# Side-chain changes in a nanobody designed against cytochrome c oxidase assembly factor 4

The starting design was a 122-residue nanobody (VHH), modelled against the helices of mitochondrial cytochrome c oxidase assembly factor 4 homolog from jawed vertebrates.

Target sequence: MSTPSPHDRSQRPGADQEEDPVDQMISRTGCGELHYAVQDCMAEHQDWRRCQGQVQTFKDCMATFQKARKEQLMKQANAPPTQSA

Starting nanobody: EVQLVESGGGVVQPGRSLRLSCAASGFYIAFLDMHWVRQAPGKGLEWIGNIEFFGTPIYNPSLKSLVTISRDDSTNTLYLQMNSLRAEDTAIYYCAISVFSFGGDIDYFHSWGKGTLVTVSS

Backbone model:
Amino acid sequence: MSTPSPHDRSQRPGADQEEDPVDQMISRTGCGELHYAVQDCMAEHQDWRRCQGQVQTFKDCMATFQKARKEQLMKQANAPPTQSA
Amino acid sequence: EVQLVESGGGVVQPGRSLRLSCAASGFYIAFLDMHWVRQAPGKGLEWIGNIEFFGTPIYNPSLKSLVTISRDDSTNTLYLQMNSLRAEDTAIYYCAISVFSFGGDIDYFHSWGKGTLVTVSS
Repeated sequence: MSTPSPHDRSQRPGADQEEDPVDQMISRTGCGELHYAVQDCMAEHQDWRRCQGQVQTFKDCMATFQKARKEQLMKQANAPPTQSA
Repeated sequence: EVQLVESGGGVVQPGRSLRLSCAASGFYIAFLDMHWVRQAPGKGLEWIGNIEFFGTPIYNPSLKSLVTISRDDSTNTLYLQMNSLRAEDTAIYYCAISVFSFGGDIDYFHSWGKGTLVTVSS
């Protein structure tokens, strides 16, 4: 039983696209698998608004990343990010 | 390849409205934070606002009543609607993307467009 890959999901969405610049940026946040889950749902429905569960899980992951990094930067610099230069 | 191309700039009379576009390619704009920033002659960068990934616009409070940011996912395009333009709105207008936003701090933006010039002149 050297079976073919188990189910279509073994093809891993985006296997041919792992070098996409945006995918790389998102993967470095730690939310890359959730990003792929949204993309997979969008491929089926062609509208992210129909993928609200996947979108919400991704949003929560990204919000956690942004909050943690913001807290780290505020401790380090004690300065808000506003620019006027 | 990630590309951002602003358009819609030009010379416009005071009191008029103008809509700028930022056409994105190489990614889906809904997945990232999209920003508008401007720089007037002799001034620093002024963050106008953003639209969060899968979210709604957030505006610089000083500009909120004058601008509207919107996103069209079907054309992968970000828009900036500006109303009641005045000479002080003369600037180069940029769009930019980020995966992390810290109150409009541009140090965290990943890619920028080349900008589109808006000149408000009678």

Every structure and every effect on binding described here was computed rather than measured. Numbering runs sequentially along each chain, without an antibody scheme.

The nanobody sat on a largely hydrophobic surface. Its Val2, Phe27, Leu32, Val99 and His110 covered the target from Pro21 to Thr29. In CDR1, Phe31 met target Val38 and Met42, while CDR2 residues Phe53 and Phe54 lay across target Trp48, Val55, Lys59 and Met62. The CDR3 aromatics Phe100, Phe102 and Tyr108 followed the target helix from Gln66 to Met74. Nanobody Asp33 and the Val99 backbone hydrogen-bonded to target Gln66, and framework Asp73 to target Trp48.

## Round 1: Phe100→His

Phe100→His in CDR3 was expected to reduce affinity relative to the start. The phenyl ring had rested against target Gln66, Arg69, Lys70 and Leu73, and the variant could not be placed reliably. Histidine is smaller and more polar, so it probably covered the leucine and the aliphatic stems of its neighbours less well.

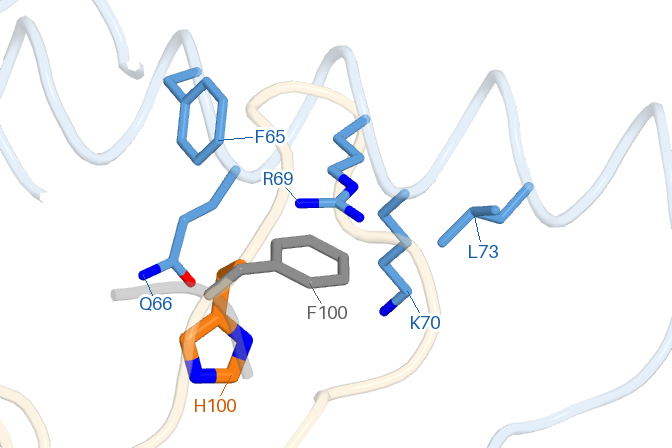
Phe100→His laid onto the earlier pose, with the old side chain gray, the new one orange, and target Phe65, Gln66, Arg69, Lys70 and Leu73 blue. Only one of the repeated predictions is pictured each time, with dashes for its possible hydrogen bonds; some don't hold up in repeat predictions, and the text doesn't count them.

## Round 2: Phe102→Asp + Tyr108→Lys

Phe102→Asp + Tyr108→Lys gave a predicted loss. Both rings had touched target Leu73, with the first also reaching Met74 and the second Arg69. No dependable pose emerged. Putting charges on a greasy patch was a plausible cause, though neither mutation was tested alone.

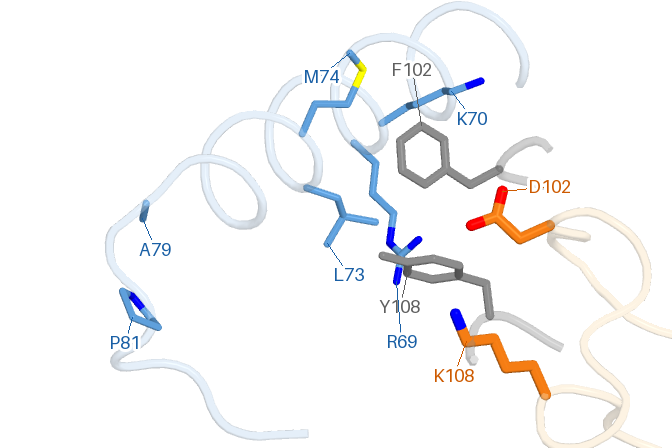
Phe102→Asp + Tyr108→Lys near target Arg69, Lys70, Leu73 and Met74.

## Round 3: Phe54→Trp + Ile106→Tyr

With Phe54→Trp + Ile106→Tyr, the nanobody was predicted to bind more weakly. Its Phe54 had lain against target Trp48, Val55 and Lys59, whereas its Ile106 had no consistent partner. The larger indole may have crowded that site, or the tyrosine may have disturbed CDR3, but the pose was too uncertain to tell.

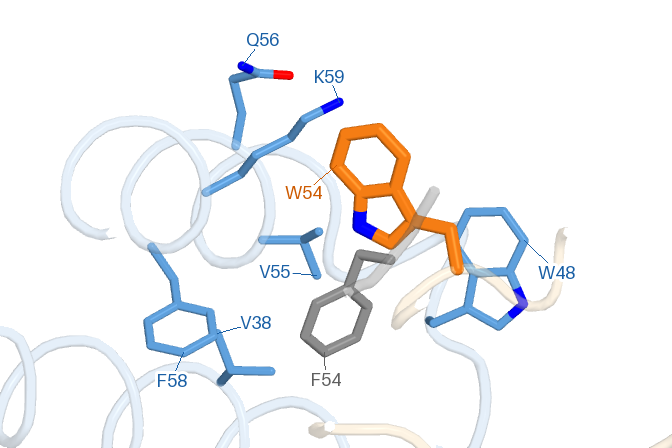
Phe54→Trp among target Val38, Trp48, Val55, Phe58 and Lys59.

## Round 4: Ser101→Gly + Tyr108→Phe

Ser101→Gly + Tyr108→Phe brought a predicted loss, leaving the start as the running best. Nanobody Ser101 had grazed target Gln66, and Tyr108 had leaned on target Arg69 and Leu73. The variant found no clear placement. Each mutation removed a hydroxyl, and glycine may also have loosened the loop.

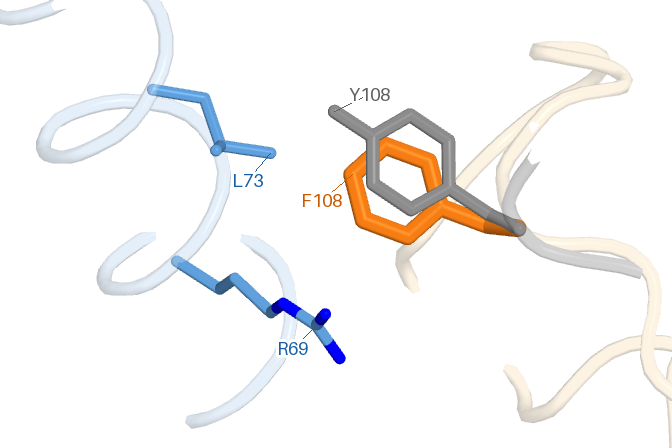
Tyr108→Phe laid onto the earlier pose, beside target Arg69 and Leu73.

## Round 5: Phe31→Leu + Phe53→Leu

Phe31→Leu + Phe53→Leu produced a large predicted gain and became the running best. Nanobody position 31 kept target Val38 but exchanged Met42 for Trp48 and Phe58. At position 53, where the ring had pressed on target Lys59 and Met62, leucine retained Met62 and made a backbone hydrogen bond to Lys59.

The pose shifted too, bringing nanobody Ala30 onto target Trp48 and nanobody Phe54 onto target Ala63. Framework Arg71 ended up near target Lys59, a potentially repulsive pairing. The smaller, still hydrophobic leucines may have let the loops settle better against the helices, but the credit belongs to the pair.

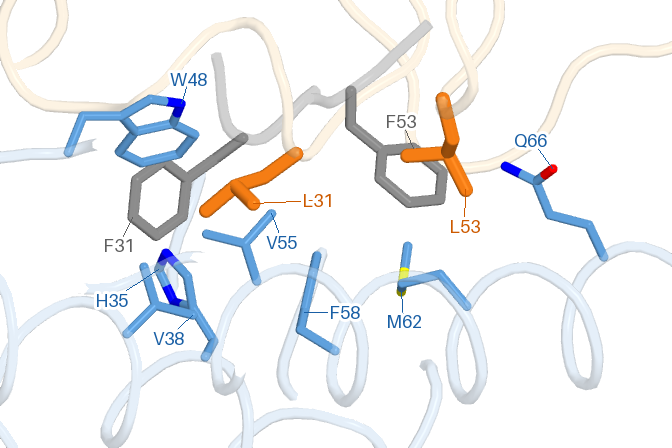
Phe31→Leu + Phe53→Leu with target Val38, Trp48, Val55, Phe58 and Met62.

## Round 6: Leu31→Tyr + Phe100→Tyr

Leu31→Tyr + Phe100→Tyr was expected to reduce affinity sharply against the new running best. No trustworthy complex was obtained. One tyrosine returned aromatic bulk to the site lined by target Val38, Trp48 and Phe58, and the other added a hydroxyl to the ring on the target's Gln66–Leu73 stretch. Either could have spoiled the fit.

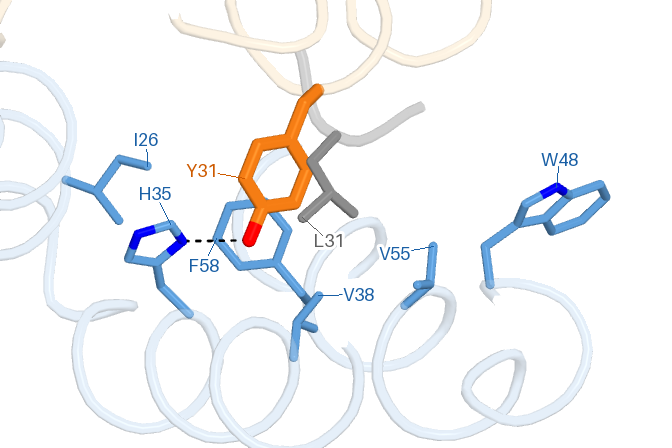
Leu31→Tyr with target His35, Val38, Trp48, Val55 and Phe58.

## Round 7: Phe27→Met + Ser111→Ile

A large predicted loss followed Phe27→Met + Ser111→Ile. Nanobody Phe27 had covered target Val22, and Ser111 had only brushed target Pro21. The new arrangement was unresolved, but this edge may have accommodated a flat ring and a small serine better than a flexible chain and a branched one.

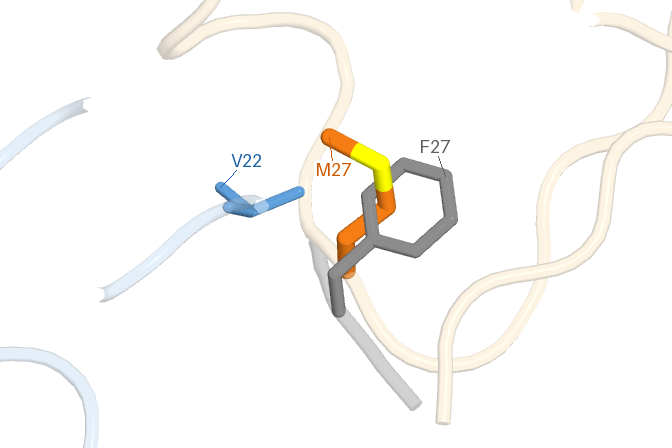
Phe27→Met beside target Val22.

## Round 8: Ala30→Gly + Tyr108→His

The Ala30→Gly + Tyr108→His variant was predicted to bind much more weakly. The alanine methyl had sat against target Trp48, whereas glycine merely skimmed target Lys59. Nanobody Tyr108 by now touched target Arg69 and Leu73 only lightly, and histidine kept just a faint Arg69 contact. Losing the methyl looked the likelier cause, although it was not isolated.

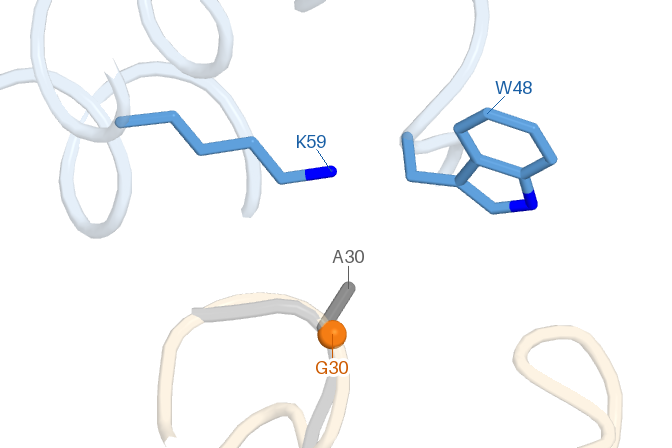
Ala30→Gly near target Trp48 and Lys59.

## Round 9: Phe100→Arg

Phe100→Arg caused a large predicted loss. The ring's contacts with target Gln66, Arg69, Lys70 and Leu73 gave way to an ill-defined pose. Arginine presumably sacrificed hydrophobic coverage while bringing a positive charge toward two basic target residues.

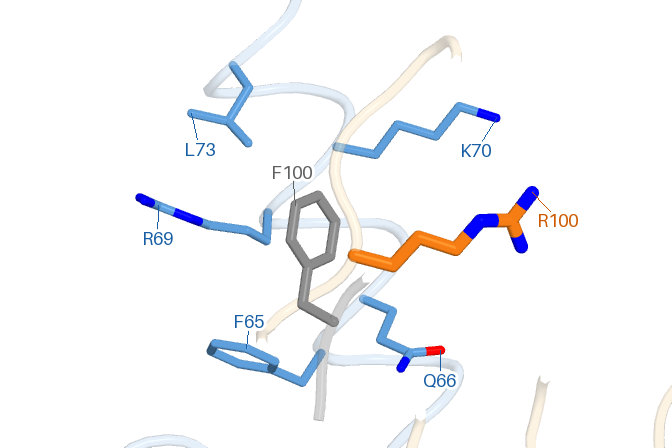
Phe100→Arg with target Phe65, Gln66, Arg69, Lys70 and Leu73.

## Round 10: Phe109→Leu

Phe109→Leu was expected to enhance affinity and was carried forward with the two earlier leucines. Neither side chain at this CDR3 position made a lasting contact with the target, so the contacts did not explain the result. An effect on the loop's own shape was one possibility.

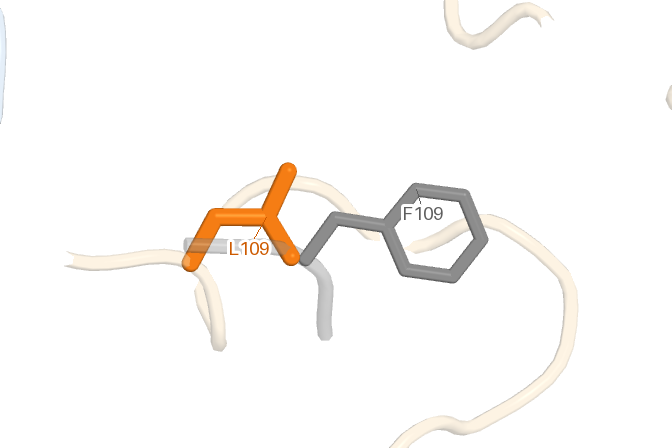
Phe109→Leu, with no target residue near enough to draw.

## Round 11: His110→Leu

His110→Leu led to a predicted loss. Like histidine, leucine lay against target Met25, but its surroundings changed. Nanobody Val2 lost target Pro21, nanobody Phe27 lost target Val22, and nanobody Ile97 moved from target Met25 to Val22. A contact gained between nanobody Leu31 and target Val38 apparently did not compensate.

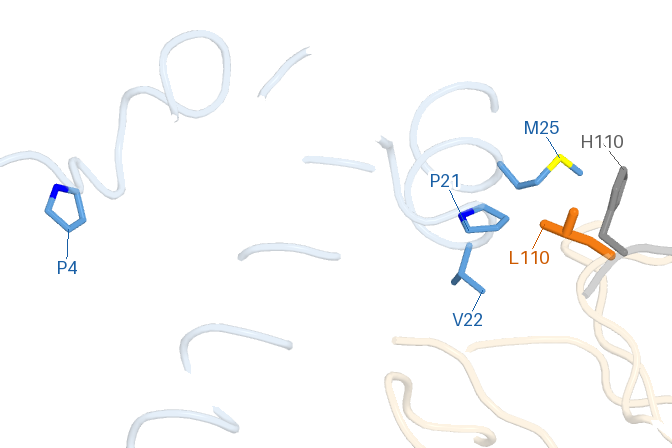
His110→Leu near target Pro4, Pro21, Val22 and Met25.

## Round 12: His110→Tyr

With His110→Tyr, the design was predicted to bind far more weakly. Tyrosine also preserved the contact with target Met25, yet nanobody Val2 and Leu32 parted from target Pro21 and Val22, respectively. Both substitutions suggested that histidine suited this spot because it reached Met25 without unsettling the neighbouring packing.

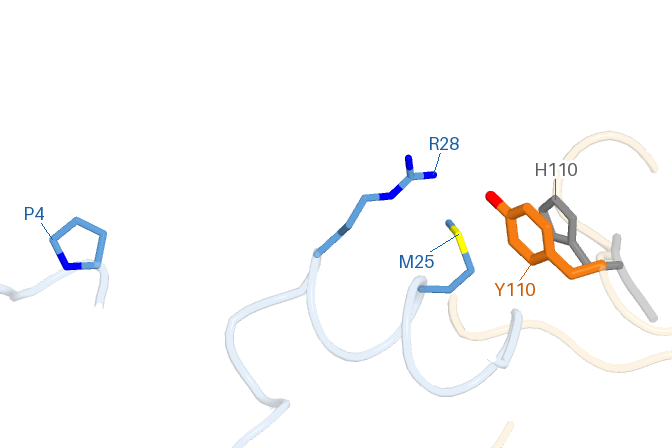
His110→Tyr near target Pro4, Met25 and Arg28.

## Round 13: Phe54→Gln

Phe54→Gln left predicted affinity essentially unchanged and was not kept. The ring had rested on target Lys59 and Ala63, while glutamine made only glancing contacts with those two and Gln56. In the shifted pose, this CDR2 ring seemed to contribute little.

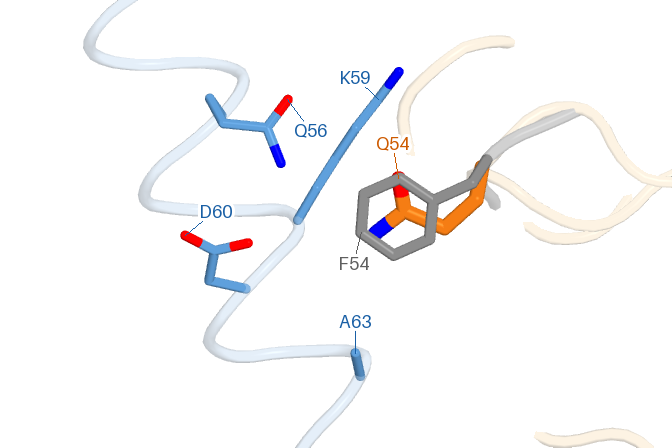
Phe54→Gln with target Gln56, Lys59, Asp60 and Ala63.

## Round 14: Val99→Tyr + His110→Arg

Val99→Tyr + His110→Arg was expected to reduce affinity greatly. The valine had nestled among target Met25, Ile26, Thr29 and Met62, and the histidine had shared Met25. The variant could not be positioned with confidence. Tyrosine was probably too large for the valine's site, though arginine may have contributed.

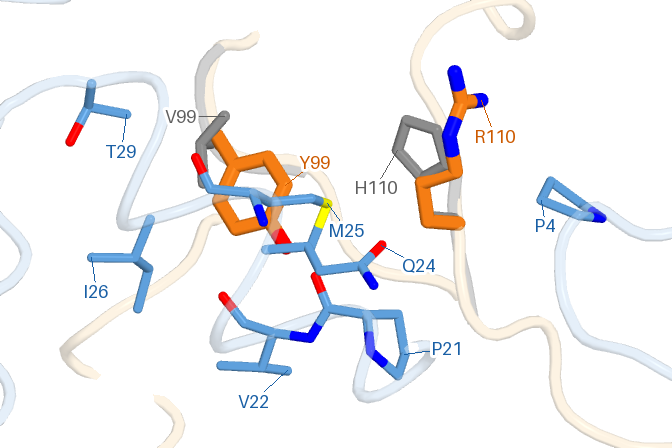
Val99→Tyr + His110→Arg laid onto the earlier pose, with target Pro21, Val22, Met25, Ile26 and Thr29.

## Round 15: Phe100→Pro

For Phe100→Pro, the predicted loss was large. No reliable pose replaced the ring's packing along target Gln66, Arg69, Lys70 and Leu73. Proline has little reach and restricts the backbone, and both properties could have mattered here.

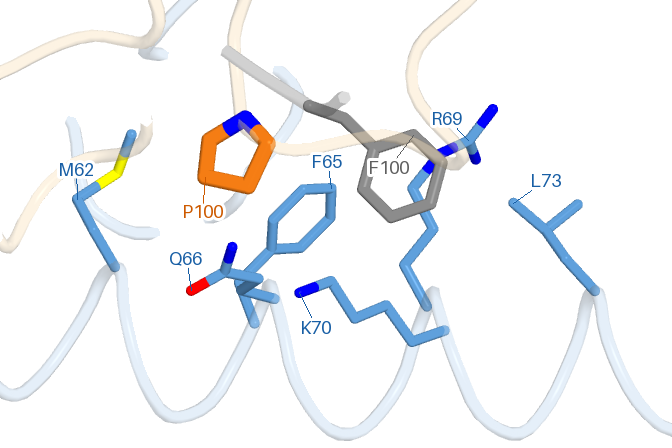
Phe100→Pro with target Met62, Phe65, Gln66, Arg69, Lys70 and Leu73.

## Round 16: Phe102→Met + Leu109→Tyr

Phe102→Met + Leu109→Tyr yielded a design predicted to bind much more weakly. Nanobody Phe102 had covered target Lys70, Leu73 and Met74, while Leu109 had no stable target partner. With the new pose uncertain, losing the ring at 102 could not be separated from restoring one at 109, where leucine had already outranked phenylalanine.

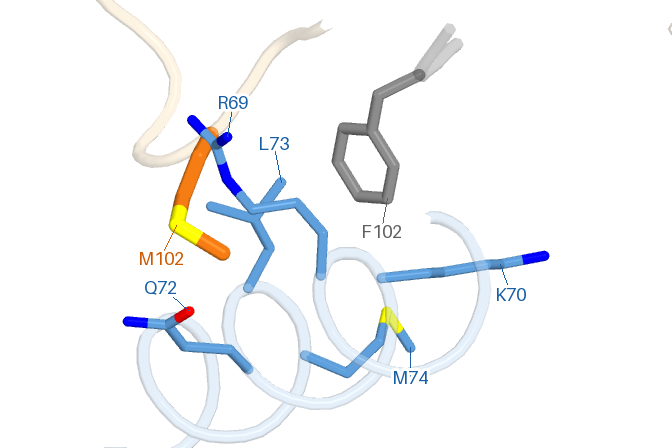
Phe102→Met laid onto the earlier pose, near target Lys70, Leu73 and Met74.

## Round 17: Glu52→Asp

Glu52→Asp in CDR2 gave a predicted gain and joined the running best. Neither acid engaged the target steadily, and the hydrogen bond from nanobody Asp33 to target Gln66 disappeared, so the contacts offered no explanation. The same charge on a shorter side chain may have suited the nanobody's local structure.

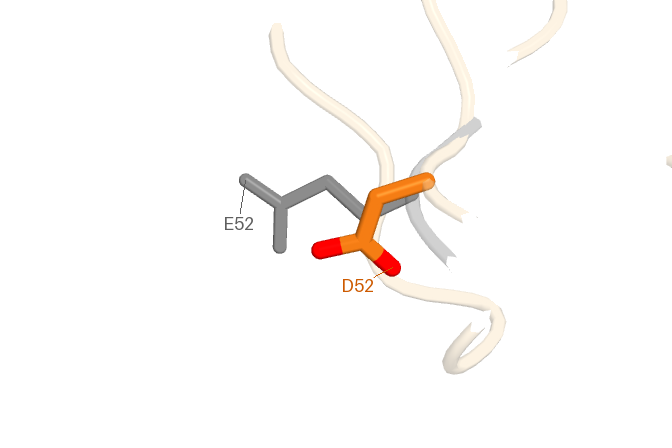
Glu52→Asp, with no target residue within drawing range.

## Round 18: Leu32→Trp + Val99→Ile

Leu32→Trp + Val99→Ile was expected to reduce affinity substantially. Tryptophan kept target Val22 and Ile26 and added His35, while isoleucine traded target Ile26 for Phe65 and retained the valine's other contacts. Nanobody Asp33 regained its bond to target Gln66. However, nanobody Val2, Phe27 and Ile97 lost target Pro21, Val22 and Met25, respectively, as though extra bulk in the centre had levered that edge away.

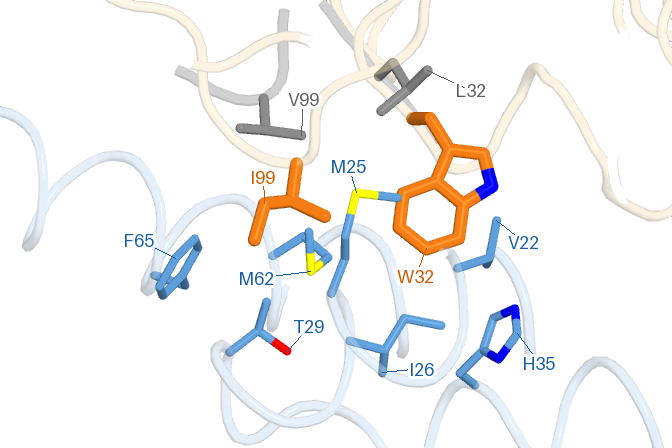
Leu32→Trp + Val99→Ile among target Val22, Met25, Ile26, His35, Met62 and Phe65.

## Round 19: Phe100→Pro

Phe100→Pro, now on the design carrying Asp52, again gave a large predicted loss. Proline touched target Met62, Phe65 and Gln66, giving up the ring's contacts with Arg69, Lys70 and Leu73. Nanobody Val99 also lost its backbone hydrogen bond to target Gln66, consistent with a distorted loop. New contacts from nanobody Leu32 to target Met25 and nanobody Phe102 to target Arg69 were apparently too little in return.

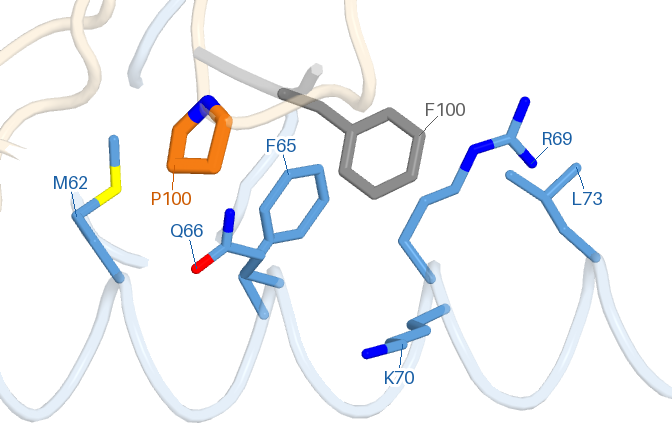
Phe100→Pro beside target Met62, Phe65, Gln66, Arg69, Lys70 and Leu73.

## The final design and what the target wants

The overall best came from round 17 and carried Phe31→Leu + Glu52→Asp + Phe53→Leu + Phe109→Leu. It had a confidently modelled interface and was predicted to bind far more tightly than the start.

Final nanobody: EVQLVESGGGVVQPGRSLRLSCAASGFYIALLDMHWVRQAPGKGLEWIGNIDLFGTPIYNPSLKSLVTISRDDSTNTLYLQMNSLRAEDTAIYYCAISVFSFGGDIDYLHSWGKGTLVTVSS

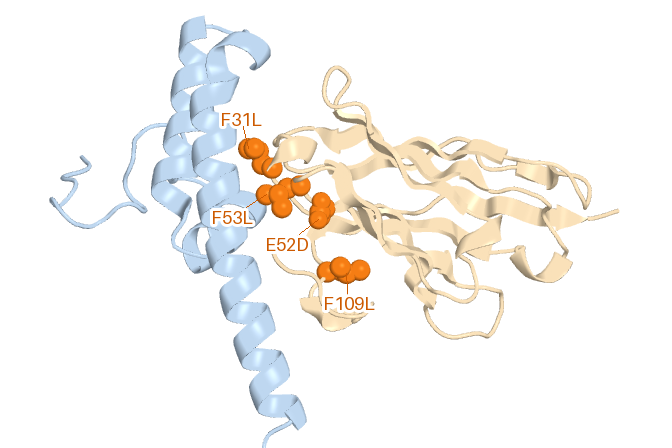
The whole final complex, with the target pale blue, the nanobody pale orange and side chains that differ from the start as orange spheres.

The predictions favored a hydrophobic binding surface with closely matched side-chain sizes. At its centre, a compact Val99 fitted among target Met25, Ile26, Thr29 and Met62, with its backbone bonded to target Gln66. Nanobody Phe100 and Phe102 covered the target helix out to Met74. The case for a nonpolar ring was clearest at 100, where histidine, arginine and proline each lowered predicted affinity alone.

Leucines were favored as a pair at nanobody positions 31 and 53, the first against target Val38, Trp48, Val55 and Phe58, the second against target Lys59 and Met62. Nanobody Tyr28 and Ala30 added cover for target Trp48. His110 was the preferred residue at its position, alongside nanobody Val2, Phe27 and Leu32 on the target's Pro21–Ile26 patch. Away from direct contact, the smaller Asp52 and Leu109 were favored, while position 54 at the interface accepted either phenylalanine or glutamine.

The predictions argued against proline or charge at position 100 and, from paired mutations only, against charges facing target Leu73, glycine at 30 or 101, and extra bulk at 31, 32 or 99. They also disfavored changes that gained contacts elsewhere while loosening the hold on target Pro21 and Val22.